The target is a DUF982 domain-containing protein from Rhizobiaceae.

Target sequence: MSIEWKNSVSVRIGTGHAEMIKGPVEAFDALNNRWPAEHGALYVEAKSQCSDAVARGSADEGARNAFIDAAVEATLLA

Starting nanobody, numbered sequentially along the chain: QVQLVETGGGLVQAGGSLRLSCAASGSLDNIFVMGWFRQAPGKEREFVATIFWGSGSTYYADSVKGRFTISRDNGKNMVYLQMHSLKPEDTAIYYCAAGRDYKSIKTGRNLYWGQGTQVTVSS

Folding the sequences together gives this model.
Amino acid sequence: MSIEWKNSVSVRIGTGHAEMIKGPVEAFDALNNRWPAEHGALYVEAKSQCSDAVARGSADEGARNAFIDAAVEATLLA
Amino acid sequence: QVQLVETGGGLVQAGGSLRLSCAASGSLDNIFVMGWFRQAPGKEREFVATIFWGSGSTYYADSVKGRFTISRDNGKNMVYLQMHSLKPEDTAIYYCAAGRDYKSIKTGRNLYWGQGTQVTVSS
């Protein structure tokens, strides 16, 4: 069972359909494999925090906040 | 709707300090960035500082780095701009702004705006 945040984050990456990111595993996958090529400071921070959350086995609301900021930076919130 | 009300403007001597406050109310669920802009007489409105609501990360215009600090409370209710080492060039109407994403801040579009508060820096 995947580690999940209390509340998911809705993003729209590349295709035009919204998707719900439920925790740091899915968030790291989105950041690492599917994110737009333009990477800002908040993208870098989100990758670090989500990776750490996965390694610790913790949902970590700080990682969720960092992921939201990366999505806000990249205009991906849906 | 989102409503923004700025307070804290006034007259201050060069080298002095002021703290601006922005009270936000209304439907804040879709607000993820807030910030400050300013407009001097005869000039275009310019970006001053922004804060991201998730982790509280900030960006500043080069002209204010090291002198101004943007901050927020734990909710989406209050944003502050602490201004130190004020210069006559900082004289402007300061506007609080709120929006959904950083693109809105960069373009100055799709933002909610306050009515502004005057800051006047005398020599």

Nothing here was measured in a laboratory: the structures and all effects on binding are computed predictions.

What does S55A, in the nanobody's CDR2 loop, do to binding?

Result: The substitution is predicted to boost binding, and this design becomes the current lead. Ser55 hydrogen-bonds to the target's Asp69 through both its backbone and its side chain. Alanine keeps the backbone bond, gives up the hydroxyl and rests against the target's Asn65. The added packing apparently outweighs the lost polar contact.

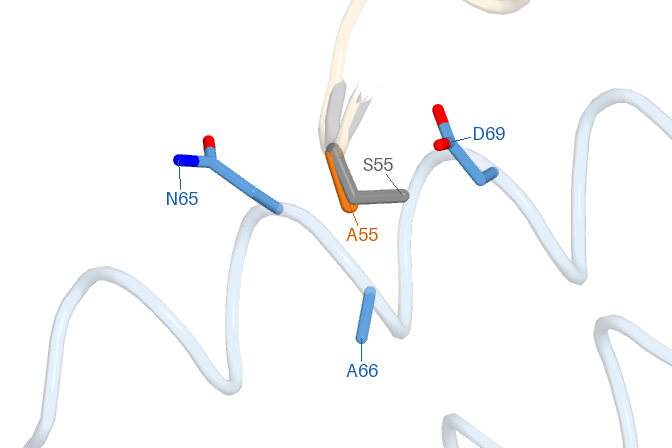
S55A is shown with target residues Asn65, Ala66 and Asp69, with the old side chain in gray, the new one in orange and the target's residues in blue. In every panel, a dashed line is a polar contact in that particular model; the text goes by what most predictions agree on, which may be fewer bonds.

What happens when S57A, also in CDR2, is added to the current lead?

Result: Predicted binding is essentially unchanged, so the lead keeps Ser57. Serine and alanine both lie against Leu42 on a target helix, which suggests that the hydroxyl contributes little to this contact.

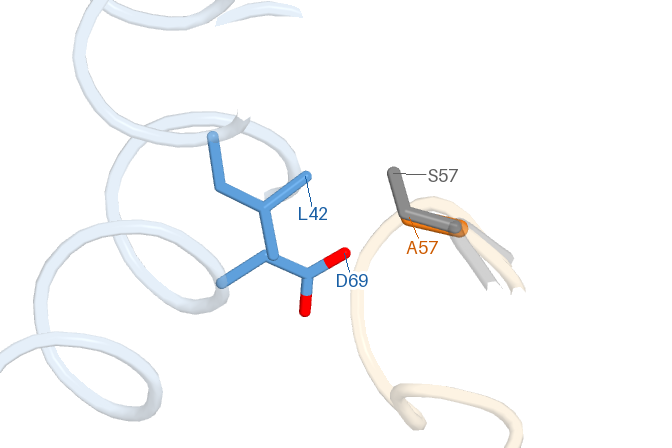
S57A is shown beside target residues Leu42 and Asp69.

How does the design fare with F52Y, which adds a hydroxyl to a CDR2 ring?

Result: This change is predicted to diminish binding greatly and is dropped. Phe52 sits against the target's Leu42, Asp69, Val72 and Glu73. Tyrosine loses touch with Glu73, while the nanobody's Tyr59 loses its hydrogen bond to that residue and Ser57 leaves the target's Leu42. The site seems closely fitted to phenylalanine, so even a small polar addition may disturb the neighbors.

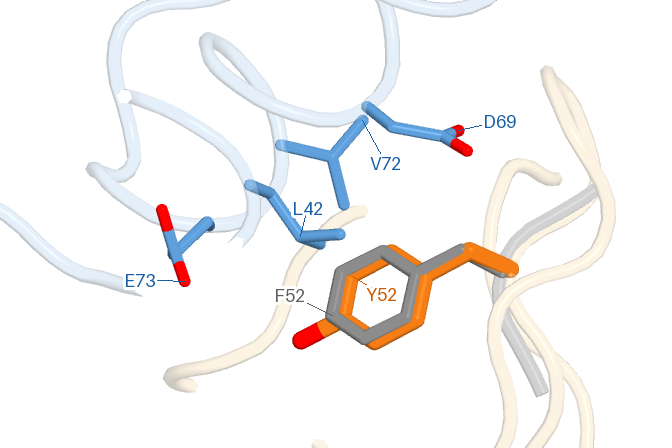
F52Y is shown among target residues Leu42, Asp69, Val72 and Glu73.

What follows from A55G, which removes the side chain at this CDR2 position?

Result: The model predicts diminished binding, and Ala55 stays. Glycine still makes the backbone hydrogen bond to the target's Asp69, but the contact with Asn65 goes with the methyl group. Lost packing, perhaps along with a more flexible loop, would account for the decline.

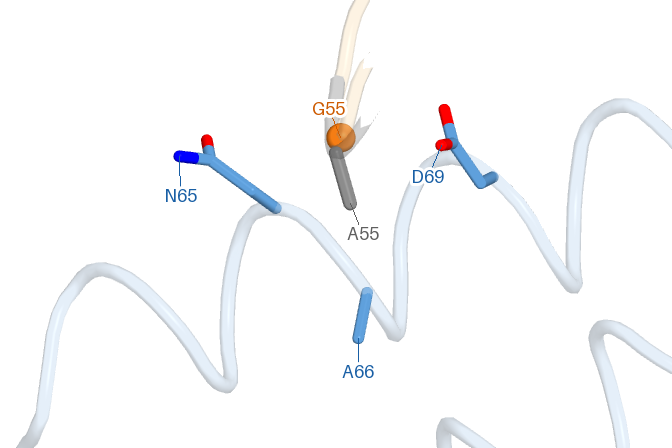
A55G is shown near target residues Asn65, Ala66 and Asp69.

What is the effect of S57R, which puts a long, positive side chain in CDR2?

Result: A large drop in binding is predicted, and the substitution is set aside. Arginine touches the target's Leu42 just as serine does, so the contacts do not explain the loss. One possibility is that a charge with no new partner is poorly suited to this nonpolar spot.

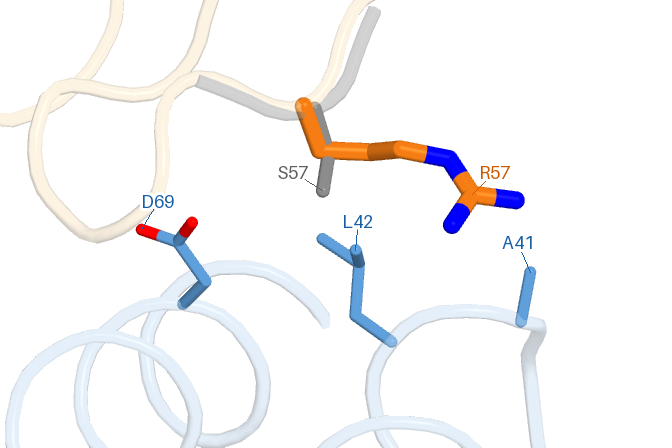
S57R is shown with target residues Ala41, Leu42 and Asp69.

In CDR3, how does R100L compare with the current lead?

Result: Leucine is predicted to diminish binding, so Arg100 remains. In the lead, the arginine only grazes the target's Val72, Leu77 and Ala78, and leucine keeps faint contact with just Val72 and Leu77. In the starting design, Arg100 hydrogen-bonds to the backbone of Leu77 and Ala78. Leucine's side chain cannot form such bonds, which may be what it costs.

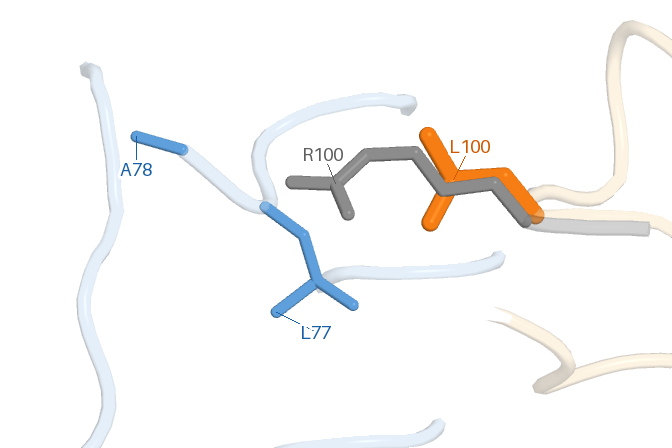
R100L is shown next to target residues Leu77 and Ala78.

Back in CDR2, what does F52R do?

Result: It is predicted to diminish binding severely and is not kept. Phe52 spans the target's Leu42, Asp69, Val72 and Glu73, whereas the arginine design cannot be placed reliably on the target. The nearby acidic residues might seem to invite a positive charge, but a flexible, charged chain probably cannot replace a flat ring against leucine and valine.

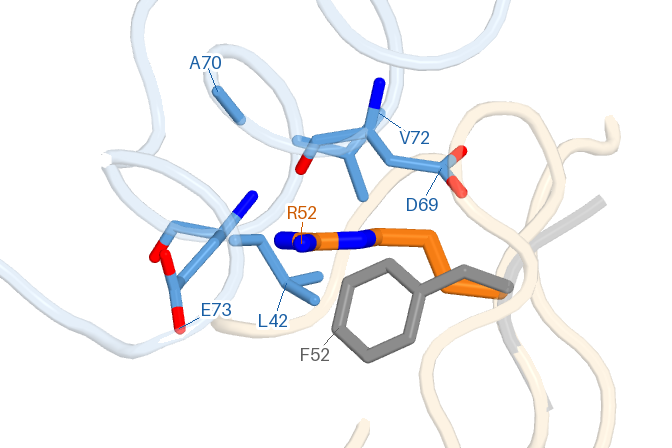
F52R, laid onto the earlier design's pose, is shown with target residues Leu42, Asp69, Ala70, Val72 and Glu73.

How does S57L, a branched nonpolar substitution in CDR2, affect the design?

Result: Predicted binding falls sharply, and the lead is unchanged. Ser57 touches the target's Leu42, but with leucine the model finds no dependable arrangement of the complex, leaving no contacts to explain the result. Matching one hydrophobic residue to another is apparently not enough here.

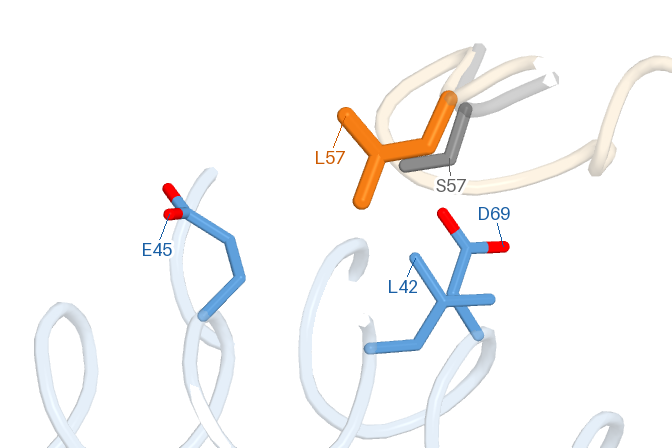
S57L is shown with target residues Leu42, Glu45 and Asp69.

What comes of Y102A, which trims a CDR3 ring to a methyl group?

Result: The substitution is predicted to diminish binding and is discarded. Like tyrosine, alanine makes a backbone-to-backbone hydrogen bond with the target's Val72 and touches Glu73. Elsewhere, however, the nanobody's Tyr59 loses its bond to Glu73 and Ser57 loses contact with the target's Leu42. The ring may help hold the neighboring CDR2 region in place.

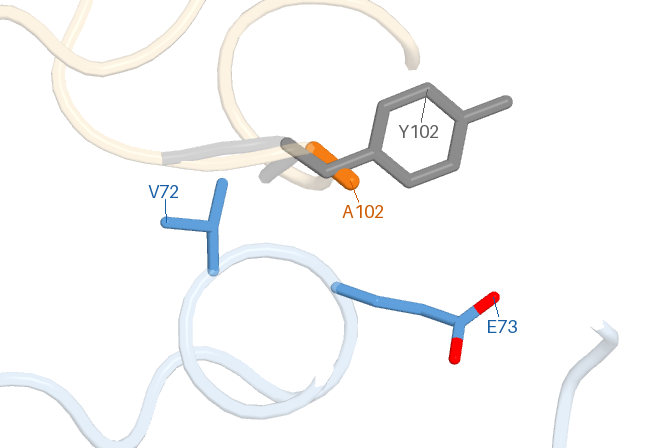
Y102A is shown beside target residues Val72 and Glu73.

Turning to CDR1, what is the outcome of F32L?

Result: Binding is predicted to diminish steeply, so Phe32 is retained. In the lead, its ring covers the target's Val72 and Leu77, where a helix gives way to a loop. With leucine, the position of the nanobody on the target becomes uncertain. A smaller, branched group may be unable to cover this hydrophobic patch.

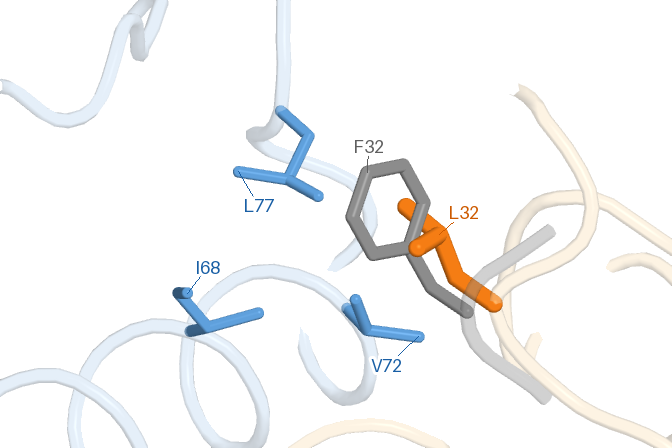
F32L is shown with target residues Ile68, Val72 and Leu77.

What does A55T change in CDR2?

Result: Threonine is predicted to boost binding, making this design the current lead. It keeps alanine's contact with the target's Asn65 and the backbone bond to Asp69. It also presses against Ala66 and Asp69 and adds a side-chain hydrogen bond to Asp69. With both a methyl and a hydroxyl, threonine seems to combine alanine's packing with serine's polar contact.

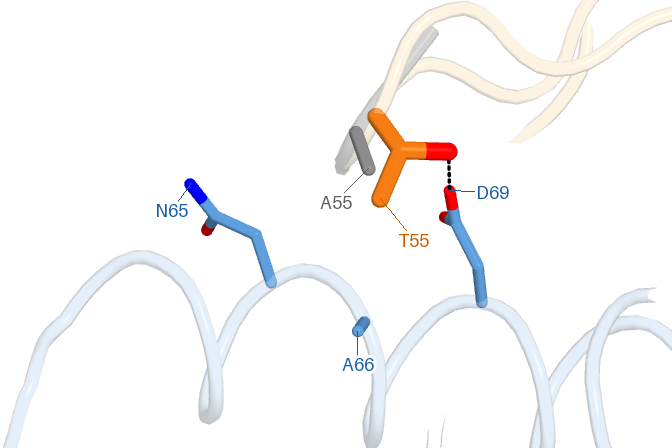
A55T is shown with target residues Asn65, Ala66 and Asp69.

With Thr55 in place, how does F52L in CDR2 fare?

Result: A major loss of binding is predicted, and Phe52 stays. The ring's contacts with the target's Leu42, Asp69, Val72 and Glu73 give way to a complex that cannot be modelled with confidence. Taken with tyrosine and arginine, this suggests that the site needs phenylalanine's particular shape as well as its nonpolar character.

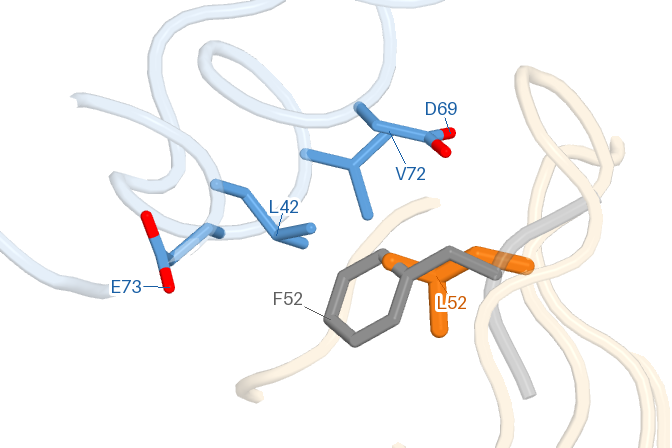
F52L is shown among target residues Leu42, Asp69, Val72 and Glu73.

What happens with G54P, which constrains the CDR2 backbone?

Result: Proline is predicted to diminish binding drastically and is not carried forward. Gly54 makes a backbone hydrogen bond to the target's Asp69, while the proline design has no trustworthy placement. Proline lacks an amide hydrogen to donate and restricts the turn's shape, and either could undo the contact.

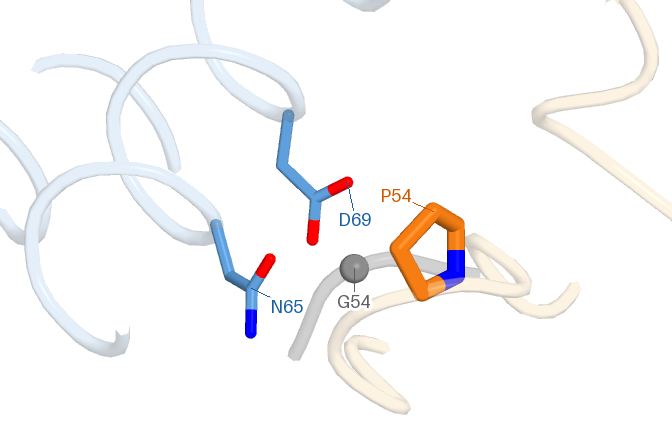
G54P, laid onto the earlier design's pose, is shown with target residues Asn65 and Asp69.

How does D101E, which lengthens an acidic CDR3 side chain, affect binding?

Result: The prediction is for diminished binding, so the lead keeps Asp101. Aspartate nestles against the target's Val72 and Thr75. Glutamate holds on to Thr75 alone, although the nanobody's Tyr102 gains contact with Val72. Since the charge is the same, the shorter side chain probably just fits better.

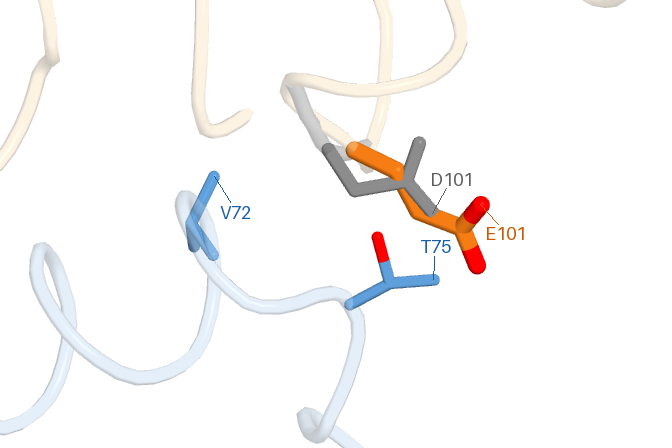
D101E is shown beside target residues Val72 and Thr75.

What is the effect of G54D, which brings a negative charge into CDR2?

Result: This substitution is predicted to diminish binding greatly and is dropped. Glycine's backbone bond to the target's Asp69 disappears, the nanobody shifts, and aspartate only brushes the target's Ile68 and Leu77. Thr55 loses its own backbone bond to Asp69 and its contact with Ala66, and Phe52 leaves Glu73.

The shifted nanobody does gain contacts: Thr55 meets the target's Ile68, Ser57 bonds to Asp69 and Arg100 reaches Thr75. These apparently do not compensate. Repulsion between the new aspartate and Asp69 is a plausible cause of the shift.

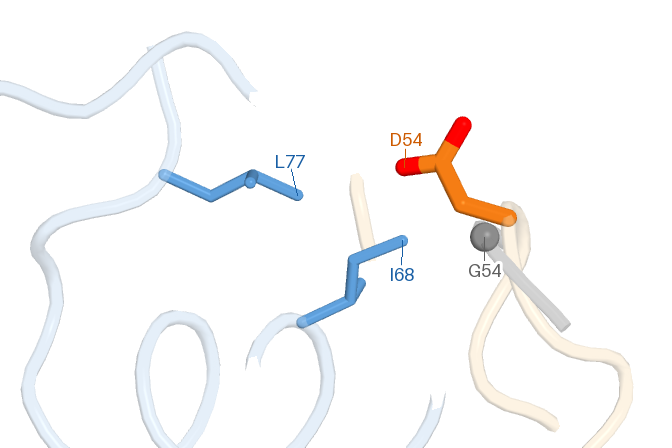
G54D is shown with target residues Ile68 and Leu77, with the old binder laid onto the new pose.

What does S57F, an aromatic substitution in CDR2, do to the design?

Result: The ring is predicted to boost binding, and this design becomes the current lead. Where serine touches only the target's Leu42, phenylalanine extends to Ala41 too, though the nanobody's Lys103 loses contact with the target's Thr75. A flat ring may lie across this nonpolar helix surface in a way that leucine and arginine cannot. Those were tried alongside Ala55, however, so the comparison is imperfect.

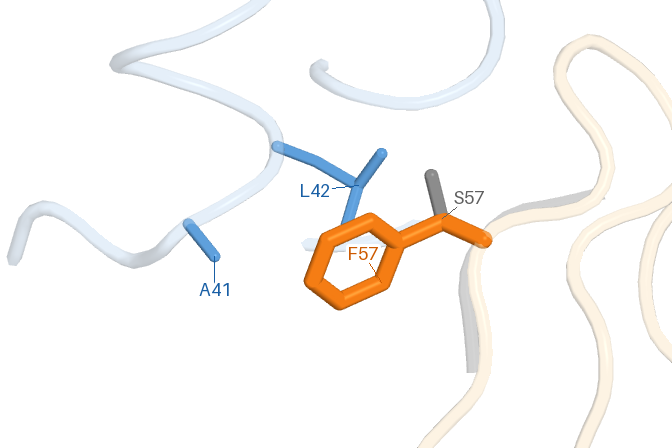
S57F is shown against target residues Ala41 and Leu42.

With Phe57 added, what follows from Y102I in CDR3?

Result: Isoleucine is predicted to diminish binding, and Tyr102 remains. The backbone bond to the target's Val72 and the contact with Glu73 both survive, and the nanobody's Lys103 regains the target's Thr75. But Tyr59 loses its hydrogen bond to Glu73, just as it does in the Y102A design. This shared loss suggests that Tyr102 supports that bond indirectly.

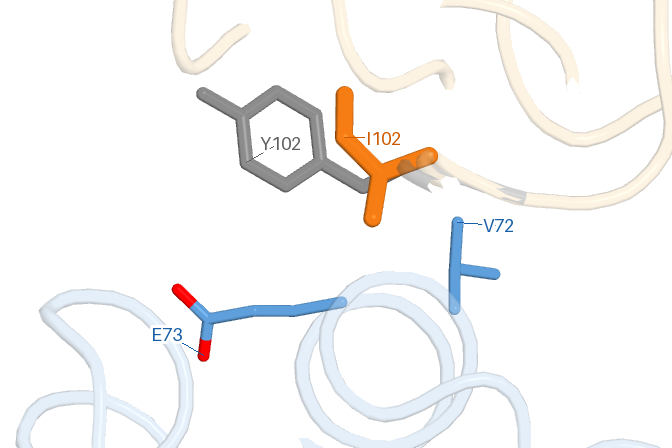
Y102I is shown beside target residues Val72 and Glu73.

How does the design respond to G54H in CDR2?

Result: Binding is predicted to stay about level, and the lead keeps Gly54. Histidine preserves the backbone bond to the target's Asp69 and adds contact with Asn65 and Ile68, without a clear benefit. The position appears to have room for a side chain, provided that bond survives.

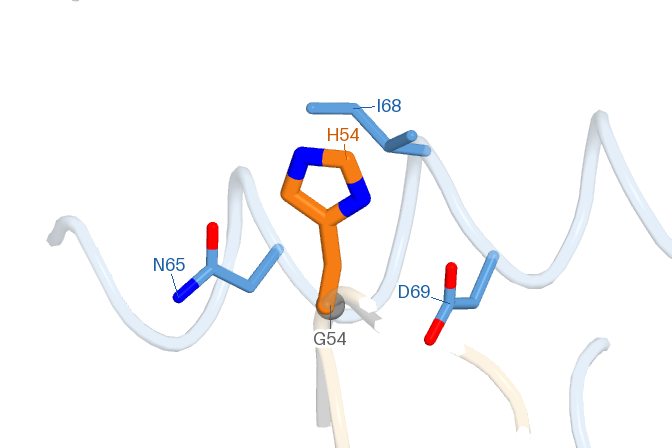
G54H is shown with target residues Asn65, Ile68 and Asp69.

The best design overall carries S55T and S57F. It is predicted to bind far better than the starting nanobody, and its interface is modelled with confidence.

Final sequence: QVQLVETGGGLVQAGGSLRLSCAASGSLDNIFVMGWFRQAPGKEREFVATIFWGTGFTYYADSVKGRFTISRDNGKNMVYLQMHSLKPEDTAIYYCAAGRDYKSIKTGRNLYWGQGTQVTVSS

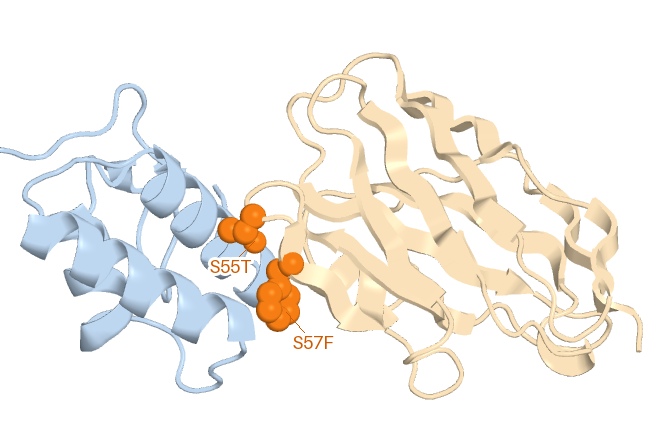
The whole final complex is shown with the target in pale blue, the nanobody in pale orange and the side chains that differ from the start as orange spheres.

For this target, the predictions favor aromatic rings over its nonpolar patches. The nanobody's Phe32 covers the target's Ile68, Val72 and Leu77, Phe52 lies against Leu42, Asp69, Val72 and Glu73, and Phe57 covers Ala41 and Leu42. Leucine is a poor stand-in at any of these positions. Arginine is disfavored at 52 and 57, as is tyrosine at 52.

The target's Asp69 is best served by backbone hydrogen bonds from nanobody positions 54 and 55. The predictions favor threonine at 55, which both packs and bonds through its side chain, and disfavor glycine there. Position 54 accepts glycine or histidine, while proline and aspartate are to be avoided.

Toward the target's C-terminus, the predictions favor Arg100 over leucine for reaching the backbone of Leu77 and Ala78, and the short Asp101 over glutamate against Val72 and Thr75. They also favor keeping the ring of the nanobody's Tyr102, whose backbone bonds to the target's Val72 and whose side chain appears to help Tyr59 hold on to Glu73.